A binder for this site on a putative transcriptional regulator from Enterobacterales faces a chemically mixed surface. Its helices and loops place methionines and aliphatic and aromatic side chains close to arginines and aspartates, and any polar group stripped of water on binding needs a new partner.

Target sequence: MKRDSFTNGVIDQTLHWIDENIHERVTLDDLARKTGYSKWHFQRLFYARMSITAASYIRNAKLMRSVIDLKFSDRNIISIAEKYGFSSQQSYTRTFKHVMKCTPSLCRTRCDSSLTDMAPGDVCKACRQMFSHDE

Starting nanobody (VHH) sequence: EVQLVESGGGVVQPGGSLRLSCVASRIIIRPLLVAWYRQTPGNQRDWLATITIDGKTNYADSVKGRFTVSRDNAKNTVYLQMNSLRPEDTALYYCRDEFFGYWGQGTLVTVSS

All structures and outcomes here are computational predictions, with no assay behind them. Each design is made from, and compared with, the best so far, called the reference. Numbering runs sequentially along each chain and follows no antibody scheme.

## Design 1

Phenylalanine stands in place of Ile28, a CDR1 residue with no consistent target contact. The result is a large predicted loss, and the starting nanobody remains the reference. The mutant cannot be placed reliably on the target, and the contacts do not explain why.

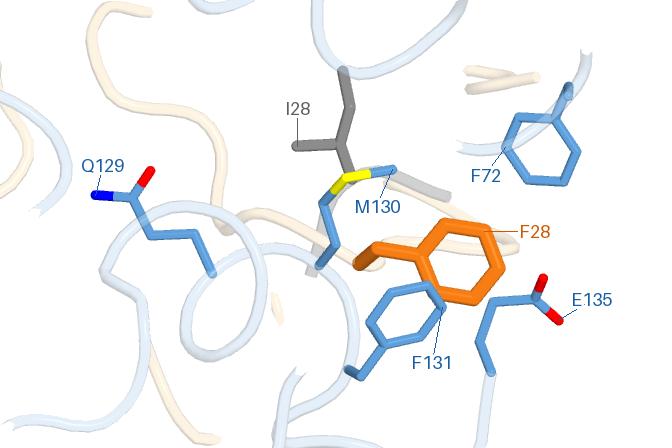
Phenylalanine (orange) in place of Ile28 (gray), overlaid on the reference pose, with target residues in blue, including Phe72, Met130 and Phe131. Here and below, any dashes link polar atoms that lie close in one sampled model; the description keeps to bonds found in a majority of the models.

## Design 2

Proline takes the place of Ile29, which rests on target Phe131, and aspartate that of CDR3 Phe100, which lies against target Met64, Arg65 and Ile68. The design ranks lower and is dropped. Its binding mode is uncertain. Proline may constrain CDR1, or aspartate may be costly to bury against nonpolar side chains.

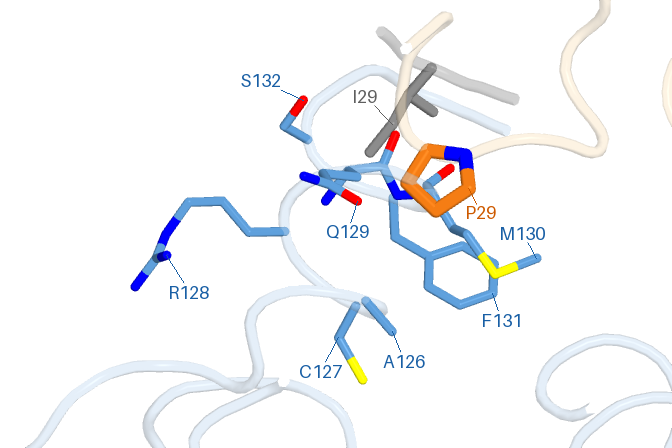
Proline in place of Ile29, overlaid on the reference pose beside target Ala126 through Ser132.

## Design 3

This design has serine in place of CDR2 Asn58, which touches target Ala48 and hydrogen bonds to its backbone and to target Ser51. The modelled interface deteriorates sharply, so asparagine stays. No dependable pose emerges, but serine is plausibly too short to bridge both partners.

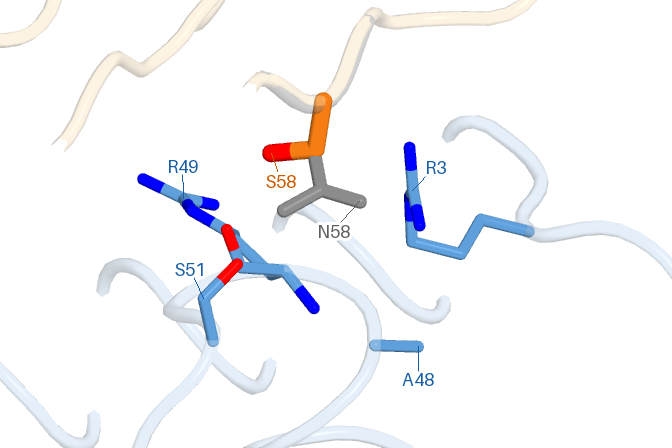
Serine in place of Asn58, overlaid on the reference pose near target Ala48, Arg49 and Ser51.

## Design 4

Isoleucine goes in place of CDR1 Arg30, which only grazes target His133. The mutation is predicted to be very harmful and is discarded. The binder's placement becomes uncertain, an effect that so faint a contact does not explain.

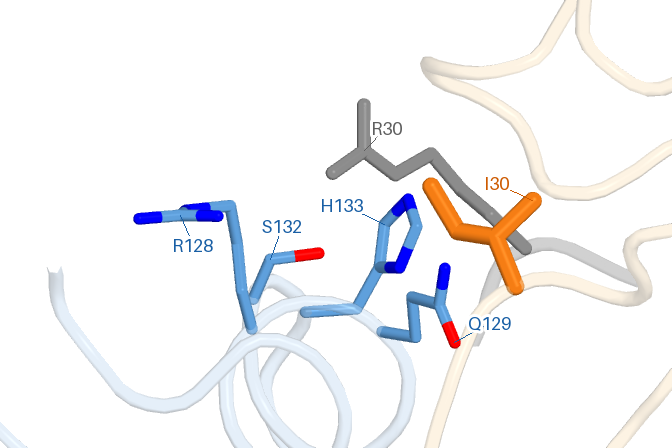
Isoleucine in place of Arg30, overlaid on the reference pose near target Ser132 and His133.

## Design 5

Threonine stands in place of Leu33, which contacts target Tyr57, and valine in place of CDR3 Phe99. That phenylalanine sits among target Ile52, Tyr57, Asn60, Ala61 and Met64, its backbone hydrogen bonded to target Arg65. The pair ranks far lower and is not kept. No reliable complex is predicted. Both replacements are smaller and may leave the surface around target Tyr57 poorly covered.

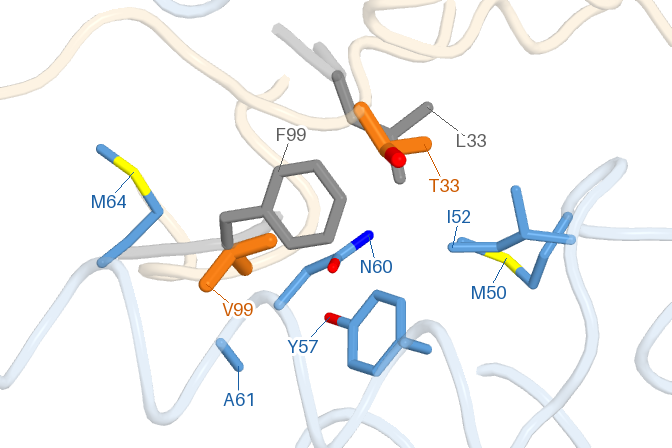
Valine in place of Phe99 and threonine in place of Leu33, with target Ile52, Tyr57 and Met64.

## Design 6

Leucine takes the place of Ile29, the neighbour of target Phe131. The mutation is predicted to be harmless but no help, and the reference stands. Leu29 has no persistent target contact, while the pose shifts and binder Arg30 meets target Ser132, perhaps compensating.

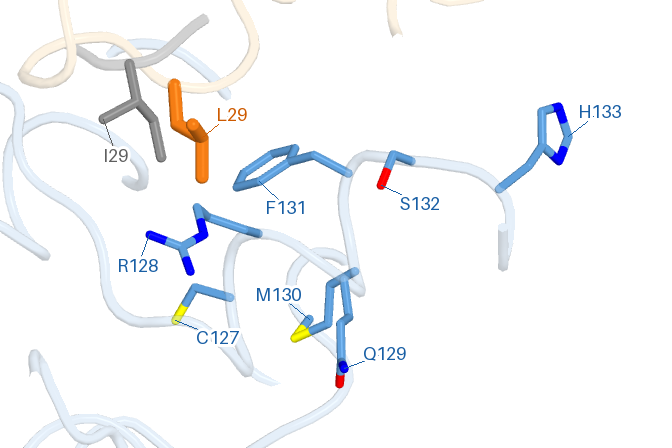
Leucine in place of Ile29, with target Cys127 through His133.

## Design 7

Glutamate goes in place of Leu32, phenylalanine in place of Tyr59 and aspartate in place of Glu98. Leu32 touches target Met64 and Glu98 touches target Met50, while the backbones of Tyr59 and Glu98 hydrogen bond to target Arg3 and Tyr57, respectively. A large predicted loss follows, and none is retained. The pose is unresolved. A carboxylate facing target Met64 is one plausible cause, though the three effects cannot be separated.

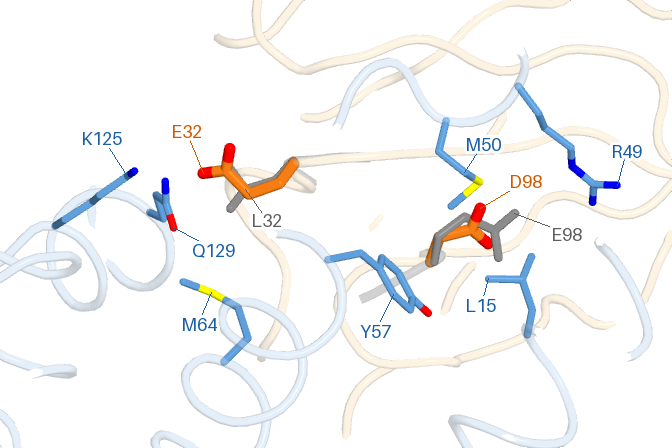
Aspartate in place of Glu98 and glutamate in place of Leu32, overlaid on the reference pose near target Met50, Tyr57 and Met64.

## Design 8

Here glutamate stands in place of CDR2 Asp54, which has no stable target contact, and arginine in place of Phe100, which covers target Met64, Arg65 and Ile68. The modelled interface deteriorates, leaving the reference unchanged. Without a trustworthy pose, repulsion between the new arginine and target Arg65 is only a possibility.

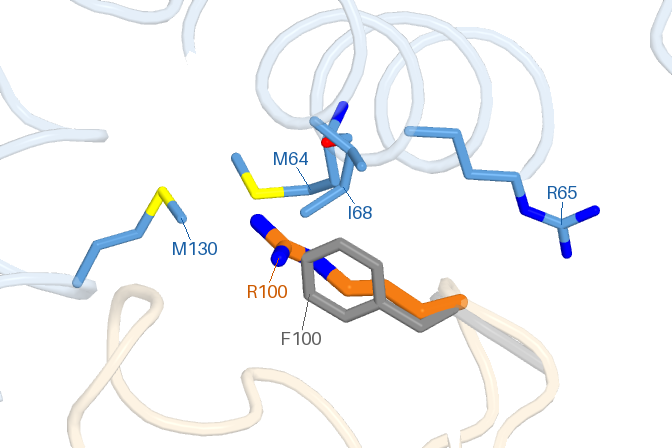
Arginine in place of Phe100, overlaid on the reference pose near target Met64, Arg65 and Ile68.

## Design 9

Threonine takes the place of CDR1 Ile27, which makes no lasting contact with the target. The design ranks higher and becomes the reference. Thr27 merely brushes target Leu115, too little to explain the gain. The effect may be indirect, since binder Ile28 and Ile29 now both lie on nonpolar surface around target Val67 and Ile68.

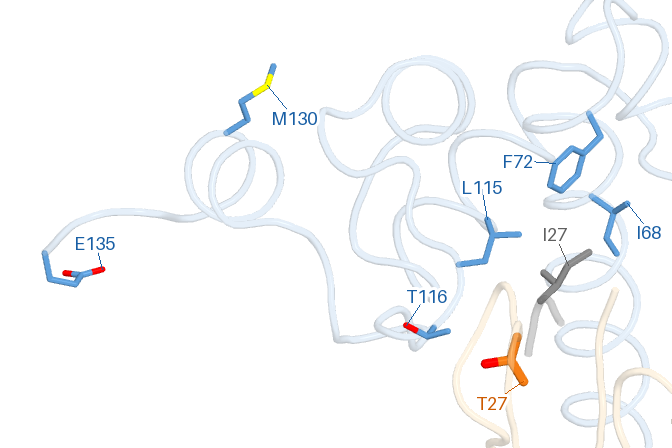
Threonine in place of Ile27, with target Ile68, Phe72 and Leu115.

## Design 10

Valine in place of Phe99 now appears alone, removing the ring that lies among target Ile52, Tyr57, Asn60, Ala61 and Met64. The predicted loss is large, and design 9 remains the reference. No pose is well defined. Valine is nonpolar but probably too small to fill this part of the site.

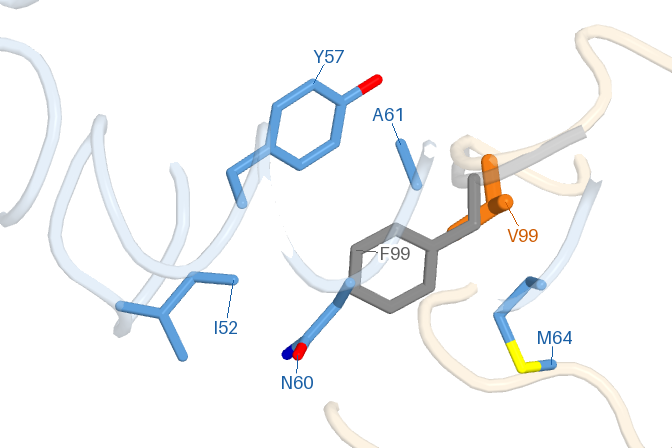
Valine in place of Phe99, with target Ile52, Tyr57, Ala61 and Met64.

## Design 11

This design carries tyrosine in place of Ile28, methionine in place of Ile29 and asparagine in place of Phe100. In the reference, Ile28 contacts target Ile68, Phe72, Leu115 and Met118; Ile29 contacts target Met64, Val67 and Met100; and Phe100 contacts target Met64, Arg65 and Ile68. The combination ranks far lower and is set aside. Its geometry is uncertain. Altering three residues on one largely hydrophobic surface, two of them to more polar types, may spoil the fit.

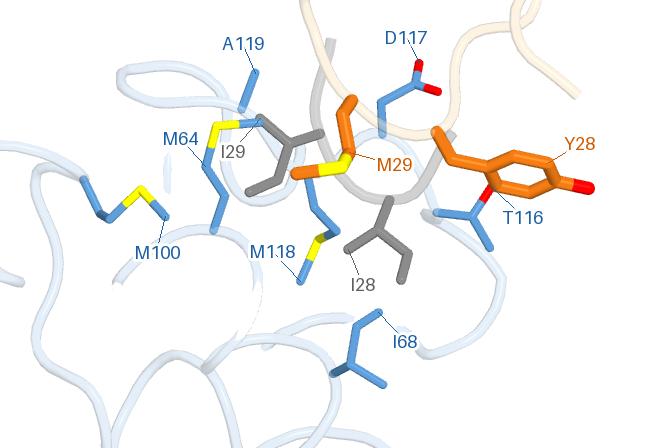
Tyrosine in place of Ile28 and methionine in place of Ile29, with target Met64, Ile68, Met100 and Met118.

## Design 12

Tryptophan goes in place of Asn58, which touches target Ala48 and hydrogen bonds to target Ser51, and asparagine in place of Phe99, on the patch around target Tyr57 and Met64. Together they are predicted to be very harmful, and neither is kept. No credible pose results. A bulky ring may crowd the polar contact, or a small amide may leave the hydrophobic patch unfilled.

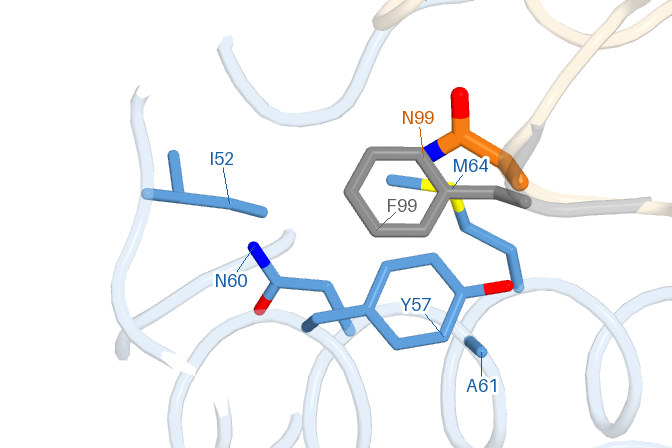
Asparagine in place of Phe99, overlaid on the reference pose near target Ile52, Tyr57 and Met64.

## Design 13

In CDR1, tryptophan stands in place of Ile29 and proline in place of Leu32. Both original residues touch target Met64, and Ile29 also reaches target Val67 and Met100. The modelled interface deteriorates severely, so the reference holds. The binder has no clear placement. The indole may be too large, or proline may distort the loop.

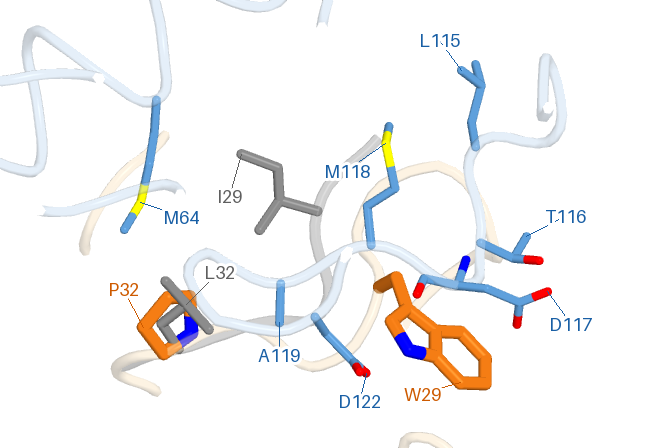
Tryptophan in place of Ile29 and proline in place of Leu32, overlaid on the reference pose near target Met64, Leu115 and Met118.

## Design 14

Isoleucine returns in place of Thr27, which skims target Leu115, alongside tyrosine in place of Glu98 and isoleucine in place of Phe99. Glu98 lies against target Met50, and Phe99 occupies the patch around target Tyr57. There is a predicted gain, and this design becomes the reference.

The pose shifts. Tyr98 keeps the contact with target Met50, reaches target Leu15 and hydrogen bonds to target Arg49. Ile99 retains target Tyr57, Ala61 and Met64, and both positions preserve their backbone hydrogen bonds. Ile27 just reaches target Met118, while framework Tyr37 gains a hydrogen bond to target Asp12. Tyrosine's ring and hydroxyl seem suited to this mixed surface, and isoleucine may supply bulk that valine lacks, but no single mutation can be credited.

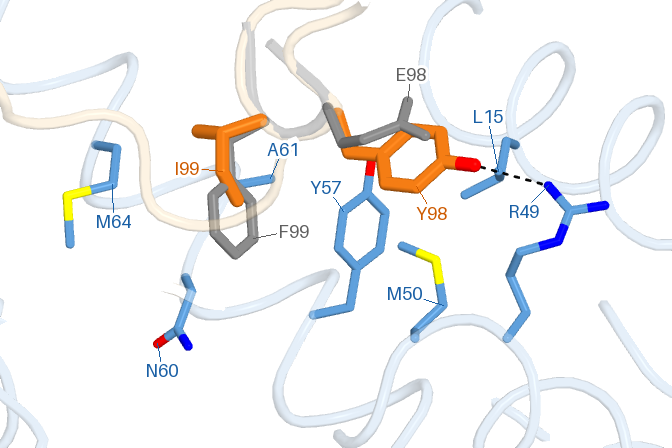
Isoleucine in place of Phe99 and tyrosine in place of Glu98, with target Leu15, Arg49, Met50, Tyr57 and Met64.

## Design 15

Asparagine takes the place of Asp54, now in faint contact with target Ser132 and His133, and leucine that of Phe100, still against target Met64, Arg65 and Ile68. The modelled interface improves, and both mutations enter the reference.

Asn54 lies against target Arg128 and hydrogen bonds to its side chain and backbone. Leu100 keeps target Met64 and Arg65 but not Ile68. Elsewhere, binder Leu33 meets target Phe131, binder Asp61 meets target Asp4, and binder Arg96 forms a salt bridge with target Asp19, while Ile99 loses target Ala61. An amide can donate a hydrogen bond where a carboxylate cannot, and leucine preserves nonpolar character, so either mutation may contribute.

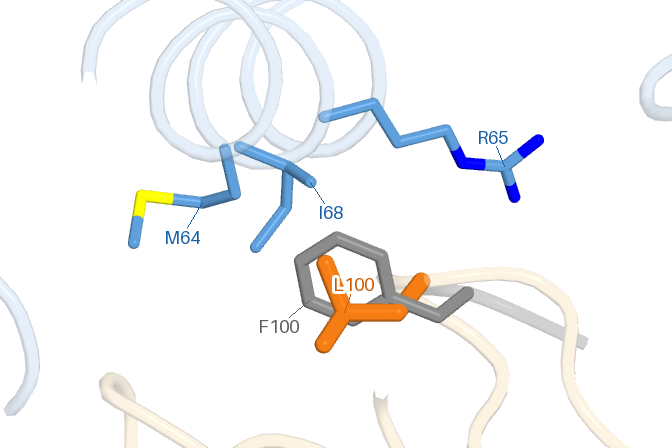
Leucine in place of Phe100, with target Met64, Arg65 and Ile68.

## Design 16

Tyrosine stands in place of Ile28, which now touches target Ile68, Lys71 and Leu115. The design ranks about level with the reference, so isoleucine stays. Tyr28 rests on target Phe72 instead, apparently exchanging one packing arrangement for a comparable one.

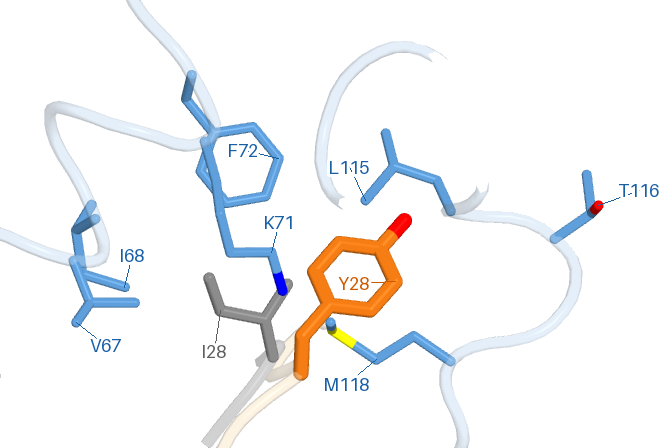
Tyrosine in place of Ile28, with target Ile68, Lys71, Phe72 and Leu115.

## Design 17

Valine goes in place of Ile29, phenylalanine in place of Leu33 and glutamine in place of Leu100. Ile29 contacts target Met64 and Val67, Leu33 target Met50 and Phe131, and Leu100 target Met64 and Arg65. The outcome is a large predicted loss, and the mutations are dropped.

Val29 keeps only target Met64, Phe33 trades target Phe131 for Ile52 and Tyr57, and Gln100 scarcely reaches target Arg65. Binder Leu32 also loses target Cys127 and Phe131, and binder Ile28 loses target Lys71. Thinner hydrophobic coverage is a likely cause, though each mutation's share is unknown.

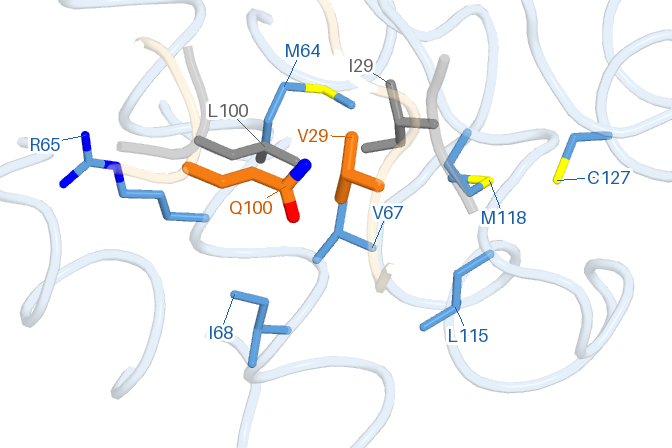
Valine in place of Ile29 and glutamine in place of Leu100, with target Met64, Arg65 and Val67.

## What the predictions favor

Design 15 is the best overall. With Asn54, Tyr98, Ile99 and Leu100, it ranks far higher than the starting nanobody, and its interface is predicted with confidence.

Final sequence: EVQLVESGGGVVQPGGSLRLSCVASRIIIRPLLVAWYRQTPGNQRDWLATITINGKTNYADSVKGRFTVSRDNAKNTVYLQMNSLRPEDTALYYCRDYILGYWGQGTLVTVSS

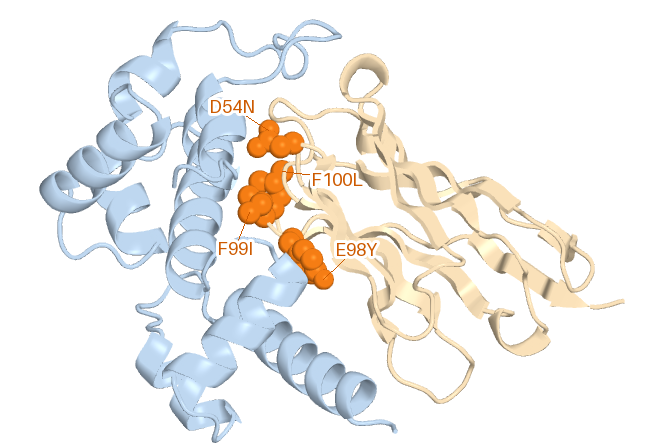
The whole final complex, with the target pale blue, the binder pale orange and the side chains that differ from the start as orange spheres.

The predictions favor a hydrophobic core around target Met64, supplied by binder Ile29, Leu32, Ile99 and Leu100, with binder Leu32, Leu33, Thr52 and Ile53 covering target Phe131. Position 99 appears to need a substantial nonpolar side chain: phenylalanine or, alongside Tyr98, isoleucine. Position 100 accepts phenylalanine or leucine, and position 28 accepts isoleucine or, in the final background, tyrosine.

Around this core, the favored side chains have specific polar partners. Binder Tyr98 pairs with target Arg49, Asn54 with target Arg128, Tyr37 with target Asp12 and Arg49, Arg96 with target Asp19, and Asn58 with target Ser51 and the nearby backbone.

The clearest mutations to avoid, each predicted to be very harmful alone in the background tested, are valine at binder position 99, serine at 58, isoleucine at 30 and phenylalanine at 28. Polar or charged residues at 100 and proline in CDR1 also appear only in lower-ranking designs, although always together with other mutations.